Reshaping a nanobody against a photolyase/cryptochrome domain

The target is a eukaryotic photolyase/cryptochrome alpha/beta domain-containing protein: MVVNSIHWFRKGLRLHDNPALQEALNGADTVRCVYILDPWFAGSANVGVNRWRFLLESLEDLDTSLRKLNSRLFVIRGQPADVFPRLFKEWNITRLTFEYDSEPYGKERDGAIVKMAQEFGVETRVKNSHTLYNLDRIIELNNNSPR

The starting binder is a nanobody: QVQLVESGGGLVQAGGSLRLSCAASGNLGSFNIWGWYRQTPGSQRELVATIVRDSGTDAGNTNYVDSVKGRFTISGDNAKNTVYLQMSSLKPEDTAVYYCNLLQYTDTTVKLYDYWGQGTQVTVSS

Predicted structure:
């Protein structure tokens, strides 16, 4: 059975100590790393260009790290509920992974995404941040992935 | 690459209005975060307002520092590669050099570029 994974980055913008990323890699034929950029979702009060600067610089650093492993970060503007159905079909996705988010808004969003993934036949794996991951596996998978 | 040019500053009486403009020359990214900052001598630049713009739309998510909420409005015009700061009910405390900032982001390449204008003076007399 072909396993095509998306790892969905949200708050944990890192490759190390990322159990959910390990689940994306586990037994996978392809892995694509995705960040969904929501122009309308505001965080705390007094947001500004500096908060956006920090986020966008973090995404650039993550992409740079992924490119050293012959991968890349797919930064996609929109809402998860609109983006994932398109990606699931376009990339023939069978697995979605992400790090657990305990905040109430995150739980509601993630619950809706898990339900929708089930409707597309996409397995979800949700993990906390306490497991090492295998960088050699990322390199191997990306050498075999479409560009 | 991109150059930013502010205009619309000047001298105005307290309670008056001004409209600042910031025009970008060059190609914009697919996702752009515009900011207006202001600075008085001896202080760090203070964020005033931001607008987040997706390519192809004039609408965007806006945010303001508390001291200008209800008095200032940031808006954009993609056809002109320009953002505006409409300043109303001006106070002497609003006297500063106002700077335009653009964070140009291209999601397909995951690249960020940071541009600043030269600034435009706003002076509000009491």
């Amino acid at each position: 059975m072909v396993v095509n994974s998306i790892h969905w980055f949200r708050k944990g913008l890192r490759l190390h100590d990322n159990p959910a990323l390990q689940e994306a890699l586990n037994g996978a034929d392809t892995v694509r790393c995705v960040y969904i950029l929501d122009p309308w979702f505001a965080g705390s009060a007094n947001v500004g260009v500096n908060r956006w600067r920090f986020l966008l610089e973090s995404l650039e650093d993550l992409d740079t790290s992924l490119r050293k492993l012959n991968s890349r970060l797919f930064v996609i503007r929109g809402q998860p509920a609109d983006v994932f159905p398109r990606l699931f079909k376009e990339w023939n996705i069978t697995r979605l992974t992400f790090e657990y988010d305990s905040e109430p808004y995150g739980k509601e969003r993630d619950g809706a995404i898990v339900k929708m993934a089930q409707e597309f036949g996409v397995e979800t794996r949700v993990k906390n941040s306490h497991t090492l991951y295998n960088l050699d596996r990322i390199i191997e998978l990306n050498n075999n992935s479409p560009r | 690459q991109v150059q930013l040019v502010e205009s619309g500053g000047g001298l105005v009486q307290a309670g008056g209005s001004l409209r600042l403009s910031c025009a970008a020359s060059g190609n914009l990214g697919s996702f752009n975060i515009w900011g207006w900052y202001r600075q008085t001598p001896g202080s760090q630049r203070e964020l005033v307002a931001t607008i987040v713009r997706d390519s192809g739309t004039d609408a965007g998510n806006t945010n303001y520092v508390d001291s200008v909420k209800g008095r200032f409005t940031i808006s954009g015009d993609n056809a002109k590669n320009t953002v505006y700061l409409q300043m109303s009910s001006l106070k002497p405390e609003d006297t500063a050099v106002y700077y335009c900032n653009l964070l140009q982001y291209t999601d397909t390449t995951v690249k960020l570029y940071d541009y600043w204008g030269q600034g435009t003076q706003v002076t509000v007399s009491s």

Every structure and outcome here is computed, and nothing has been measured at the bench. Residues are numbered sequentially along each chain, without an antibody numbering scheme.

The site on the target includes helical residues such as V49, W52, R53, L56, L59 and E60, along with the strand residues L37, V75 and R77. The nanobody meets it with all three binding loops, the CDRs, and some framework. Each candidate is built on the best design so far, the incumbent, and compared with it.

Which way does predicted affinity move with Y105G? Sharply down, so the starting design stays. In CDR3, Y105 rests against the target's L37, L56 and V75, and with glycine the model finds no convincing complex. Removing the ring probably leaves this hydrophobic patch uncovered and loosens the loop.

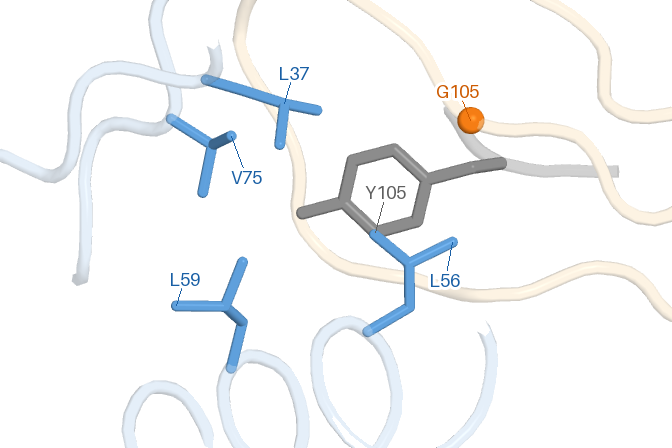
Y105G beside the target's L37, L56, L59 and V75, with the old side chain gray, the new residue orange and the target's residues blue. In every panel, a dashed line is a polar contact in that particular model; the text goes by what most predictions agree on, which may be fewer bonds.

Is T50F + T108W a favourable change? It is predicted to be neutral, and is not kept. In CDR2, T50 touches the target's V49, while phenylalanine also reaches G48 and W52. In CDR3, position 108 keeps its backbone hydrogen bond to the target's R72, which needs no particular side chain. The binder's N61 gains the target's G43, but its I33 loses V49, so the changes may simply cancel.

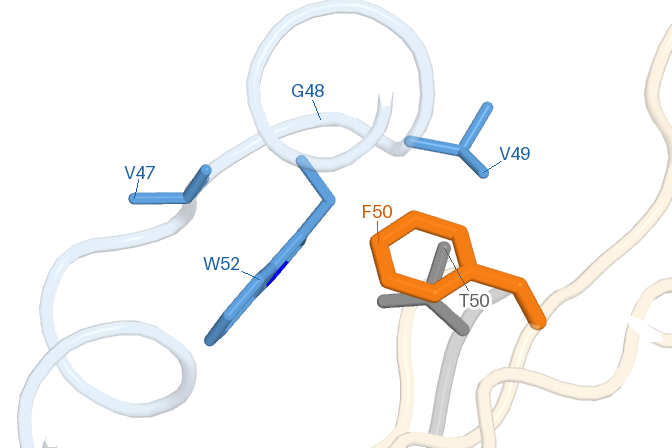
T50F with the target's V47, G48, V49 and W52.

Should D114W go forward into affinity maturation? No, it is predicted to undermine binding badly. D114 in CDR3 forms a salt bridge with the target's R53, and the tryptophan candidate has no reliable pose. A bulky neutral ring cannot replace that charge pairing, which is the likely problem.

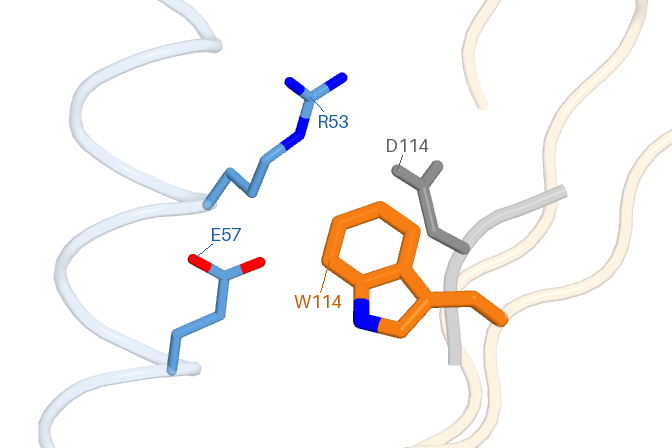
D114W with the target's R53 and E57.

Is G35R likely to harm binding? Yes, severely, according to the prediction. G35 in CDR1 has no steady contact with the target, yet arginine leaves the model unable to place the binder with confidence. Lost contacts cannot explain this, though there may be no room for a long, charged side chain.

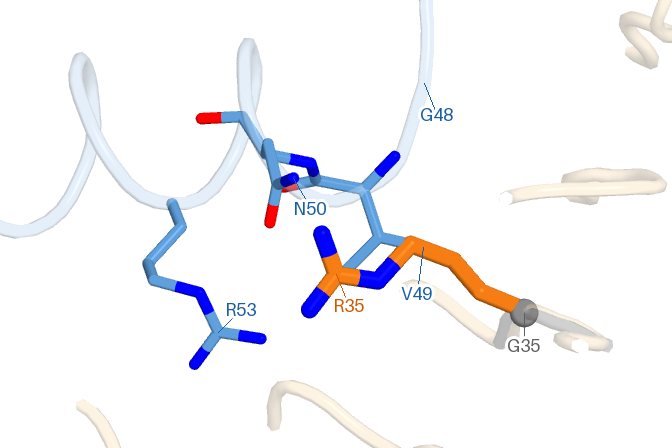
G35R laid onto the earlier design's pose, with the target's G48, V49, N50 and R53.

Is Y105F a worse binder than the incumbent? No, it is predicted to be far better, and it takes over. The CDR3 ring keeps the target's L37, L56 and V75 and adds L59, while the binder's L112 gains a backbone hydrogen bond to the target's E60. Only a hydroxyl has gone. Burying a polar group among hydrocarbon side chains is costly, so the plain ring probably settles in more comfortably.

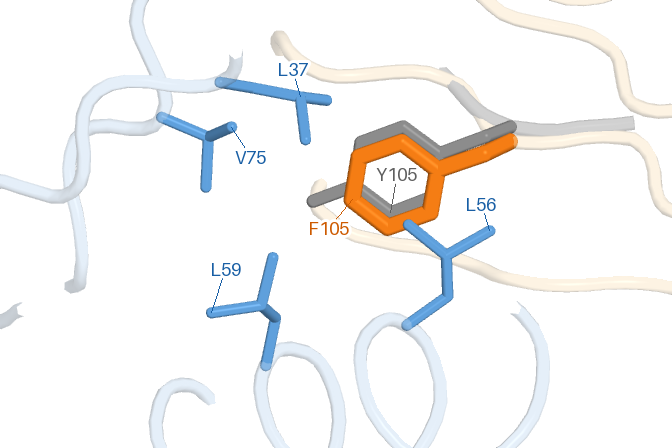
Y105F among the target's L37, L56, L59 and V75.

Where does F31Q + D54S take predicted affinity? Far downward, so the Y105F design stays. F31 in CDR1 lies against the target's L37, P39, W52 and L56, and D54 in CDR2 touches P39 and pairs with R77. No dependable pose survives. Hydrophobic packing and a charge go at once, so neither mutation can be singled out.

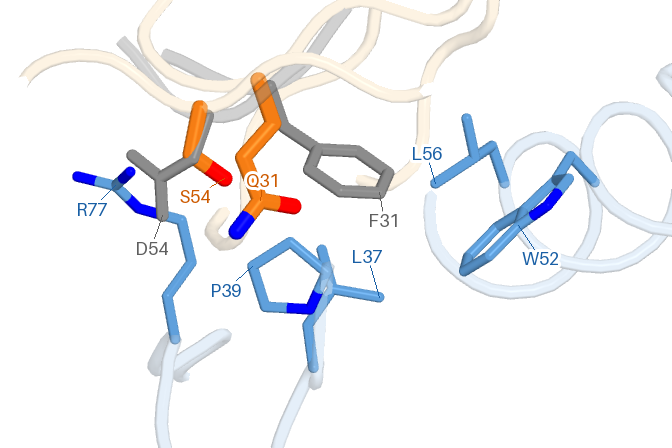
F31Q + D54S laid onto the earlier design's pose, with the target's L37, P39, W52, L56 and R77.

Does T57V + D114Q favour binding? No, the prediction is strongly unfavourable, and the pair is dropped. T57 in CDR2 only grazes the target's W40, while D114 holds the salt bridge to the target's R53. The new complex is too uncertain to read. Together with D114W, this suggests that the negative charge matters, although T57V could share the blame.

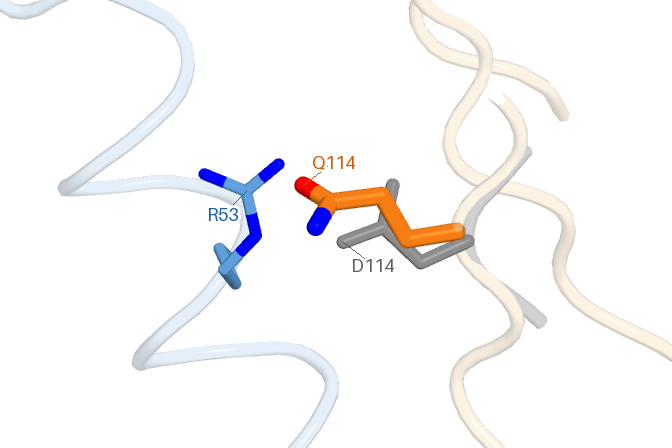
D114Q laid onto the earlier design's pose, with the target's R53.

Should F105D be carried forward? No, it is expected to weaken binding greatly. The phenylalanine covers the target's L37, L56, L59 and V75, and aspartate yields no credible pose. A short, charged group presumably neither fills this patch nor tolerates burial in it.

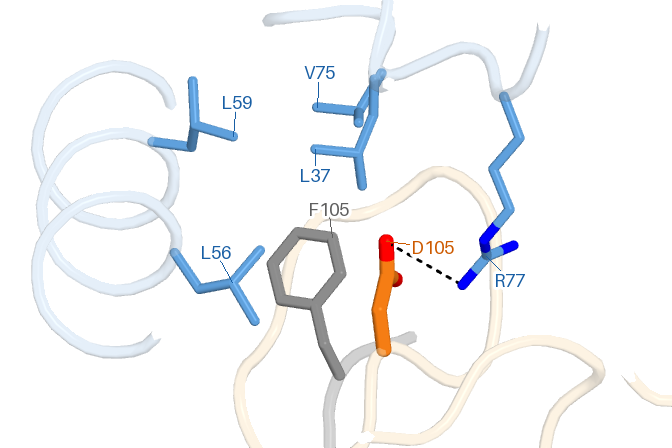
F105D with the target's L37, L56, L59, V75 and R77.

Is K111L likely to be harmful? Yes, the predicted loss is large, and the lysine stays. Both side chains at this CDR3 position just brush the target's E60, and the binder's N63 even gains a hydrogen bond to the backbone of the target's V47. The contacts do not explain the drop. Lysine may offer a longer-range attraction to this acidic part of the helix.

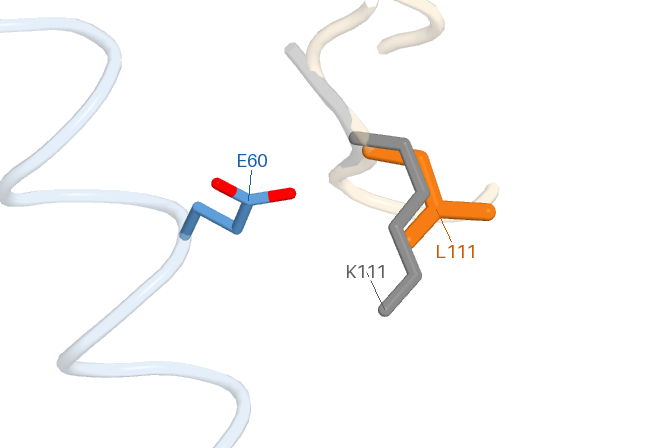
K111L near the target's E60.

Does F31R + K111A bind worse than the incumbent? Yes, far worse in the model, which cannot settle on a pose. The pair puts a charge where F31 meets the target's L37, P39, W52 and L56, and removes the lysine near the target's E60. Either could be enough to cause the loss.

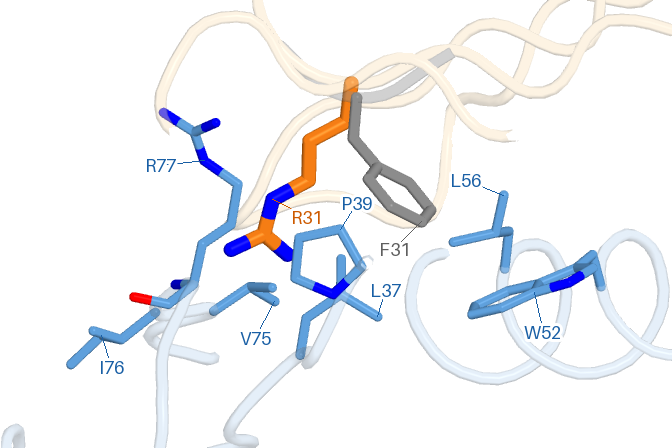
F31R laid onto the earlier design's pose, with target residues including L37, P39, W52 and L56.

Which direction does predicted affinity take with S55H + D107S? It stays about level, and the incumbent remains. In CDR2, histidine gives up the faint contact of S55 with the target's R77. In CDR3, serine keeps the target's V75 but loses both the packing and the salt bridge that D107 makes with R77. That bridge looks dispensable here, perhaps because the binder's D54 can pair with the same arginine.

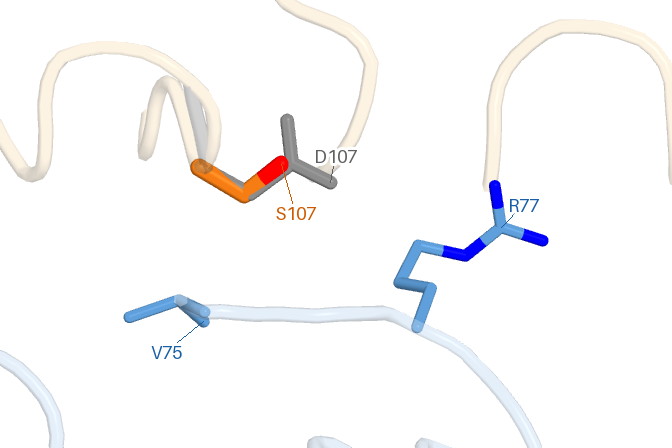
D107S with the target's V75 and R77.

Is L103S + D107E favourable? No, predicted binding falls, and the pair is set aside. At CDR3 position 103, packing against the target's R53 becomes a hydrogen bond. E107 still lies against the target's V75 and R77, but without the salt bridge. Elsewhere, the binder's F31 trades the target's P39 for A42, and K111 closes on the target's E60. This candidate alone cannot say which mutation is costly.

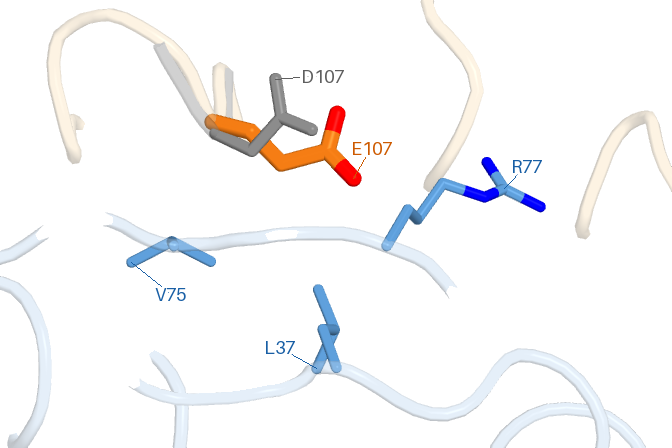
D107E with the target's L37, V75 and R77.

Does K111D belong in the next round? No, it is predicted to damage binding heavily. Lysine makes only glancing contact with the target's E60, but with aspartate there is no trustworthy complex. Repulsion between the acids is plausible, and every replacement tried here fits a preference for positive charge.

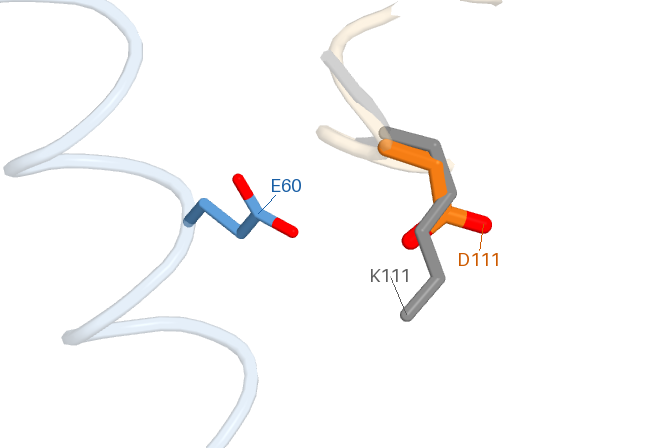
K111D near the target's E60.

Is F31L + I33V likely to hurt? No, it is predicted to help, and it becomes the incumbent. In CDR1, L31 keeps the target's L37 and W52 while giving up P39 and L56, and V33 touches W52 as isoleucine does. Fewer contacts do not account for a gain. Slightly smaller hydrophobic side chains may let the loop fit better, but the credit belongs to the pair.

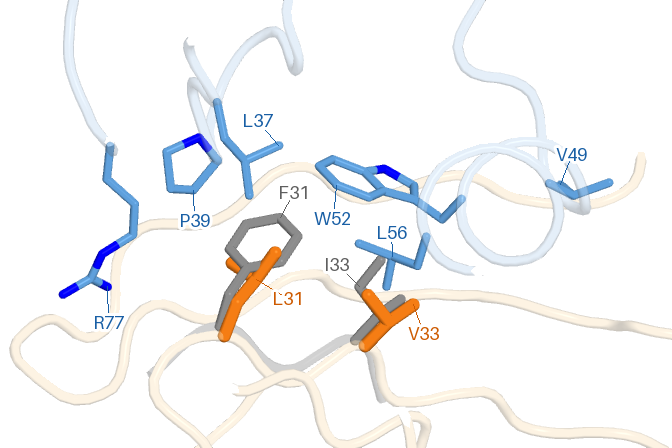
F31L + I33V with the target's L37, P39, V49, W52, L56 and R77.

Is S30Y + V52I worse than this new incumbent? Yes, much worse by prediction. In CDR1, Y30 keeps the backbone hydrogen bond to the target's R77, adds one to that residue's backbone and packs against it. In CDR2, I52 touches the target's W52 just as valine does. The binder's D54 gains packing with R77, but D107 loses its salt bridge. Since that bridge looked dispensable earlier, crowding from either larger side chain may matter more.

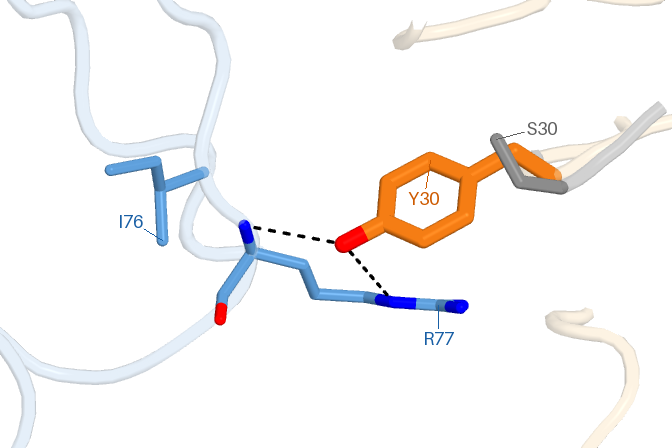
S30Y with the target's I76 and R77.

Which way does predicted affinity move with D107E alone? Upward, making it the incumbent. Like aspartate, glutamate touches the target's V75 and forms a salt bridge with R77, but its packing shifts from R77 to L37. The extra methylene may let it reach the hydrophobic patch while keeping the charge paired. This points to L103S as the trouble in the earlier pair, though CDR1 has changed since then.

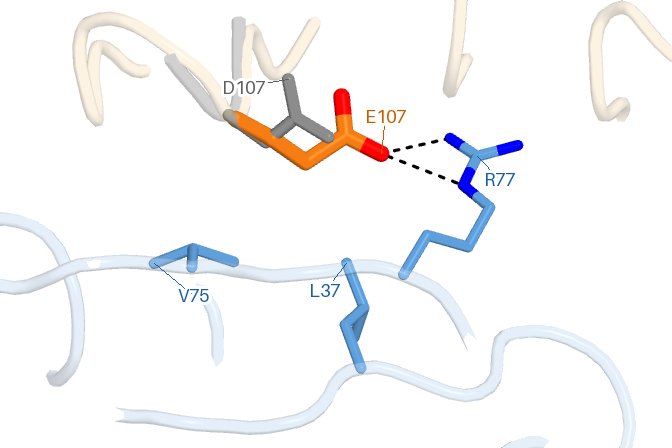
D107E with the target's L37, V75 and R77.

Is S30E a favourable change? It is neutral in the prediction and is left out. S30 now only skims the target's R77, and glutamate makes a backbone hydrogen bond to it but no salt bridge. With the binder's D54 and E107 already there, another acid may have little to add.

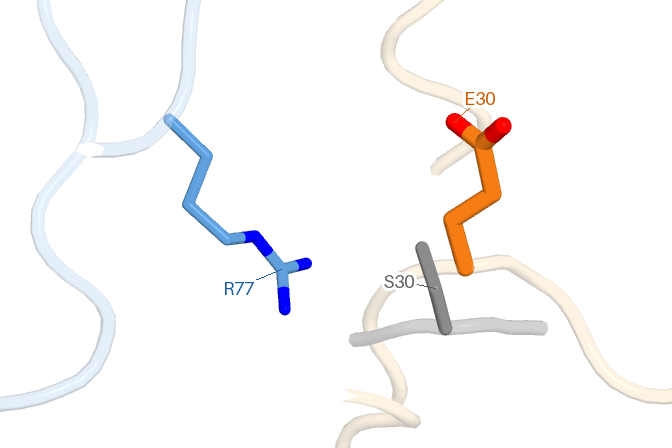
S30E beside the target's R77.

Should L31V go forward? No, it is predicted to cost a great deal of affinity. Both residues touch the target's W52, and the binder's N61 gains a hydrogen bond to the backbone of the target's A42, so the contacts offer no clear reason. Valine is shorter and branches next to the backbone, which may fill the space poorly or alter CDR1's shape.

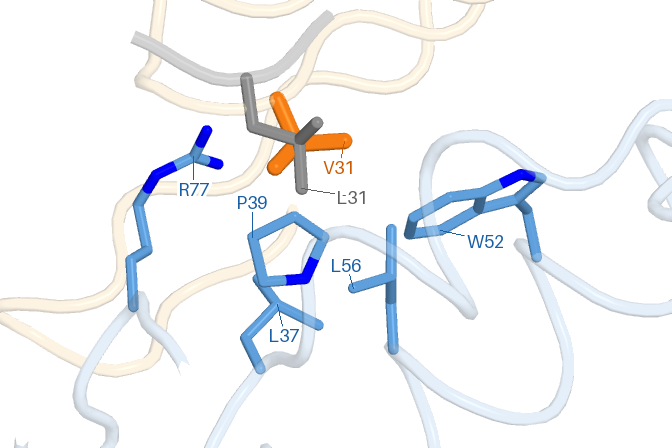
L31V with the target's L37, P39, W52, L56 and R77.

The best design overall carries F31L + I33V + Y105F + D107E. It has a confidently modelled interface and is predicted to bind far better than the start: QVQLVESGGGLVQAGGSLRLSCAASGNLGSLNVWGWYRQTPGSQRELVATIVRDSGTDAGNTNYVDSVKGRFTISGDNAKNTVYLQMSSLKPEDTAVYYCNLLQFTETTVKLYDYWGQGTQVTVSS

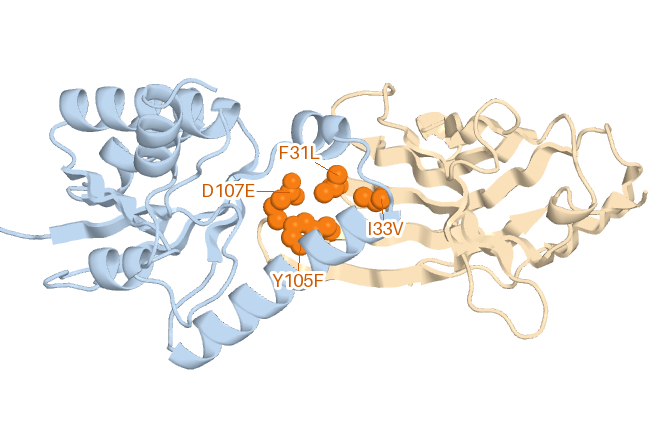
The final complex, with the target pale blue, the binder pale orange and the side chains that differ from the start as orange spheres.

So what does this target want? The predictions favor hydrophobic side chains at the centre of the site. Binder position 105 does best with phenylalanine against the target's L37, L56 and L59. Leucine at 31 and valine at 33 work together over the target's W52, and L103 is worth keeping against the target's V49 and R53. The binder's V110 and L112 extend the packing along the helix, though neither is varied here.

Around that centre, the predictions favor complementary charges: aspartate at binder position 114 for the target's R53, lysine at 111 near the target's E60, and glutamate at 107 for the target's R77. The binder's D54 also pairs with R77, but is never tested alone.

They argue against glycine or aspartate at 105, valine at 31, arginine at 35, and removing the charge at 111 or 114. Polar residues at 31 also fare badly, although only in combinations. Extra bulk brings no predicted gain, and the mutations that do are all small adjustments within a chemical family.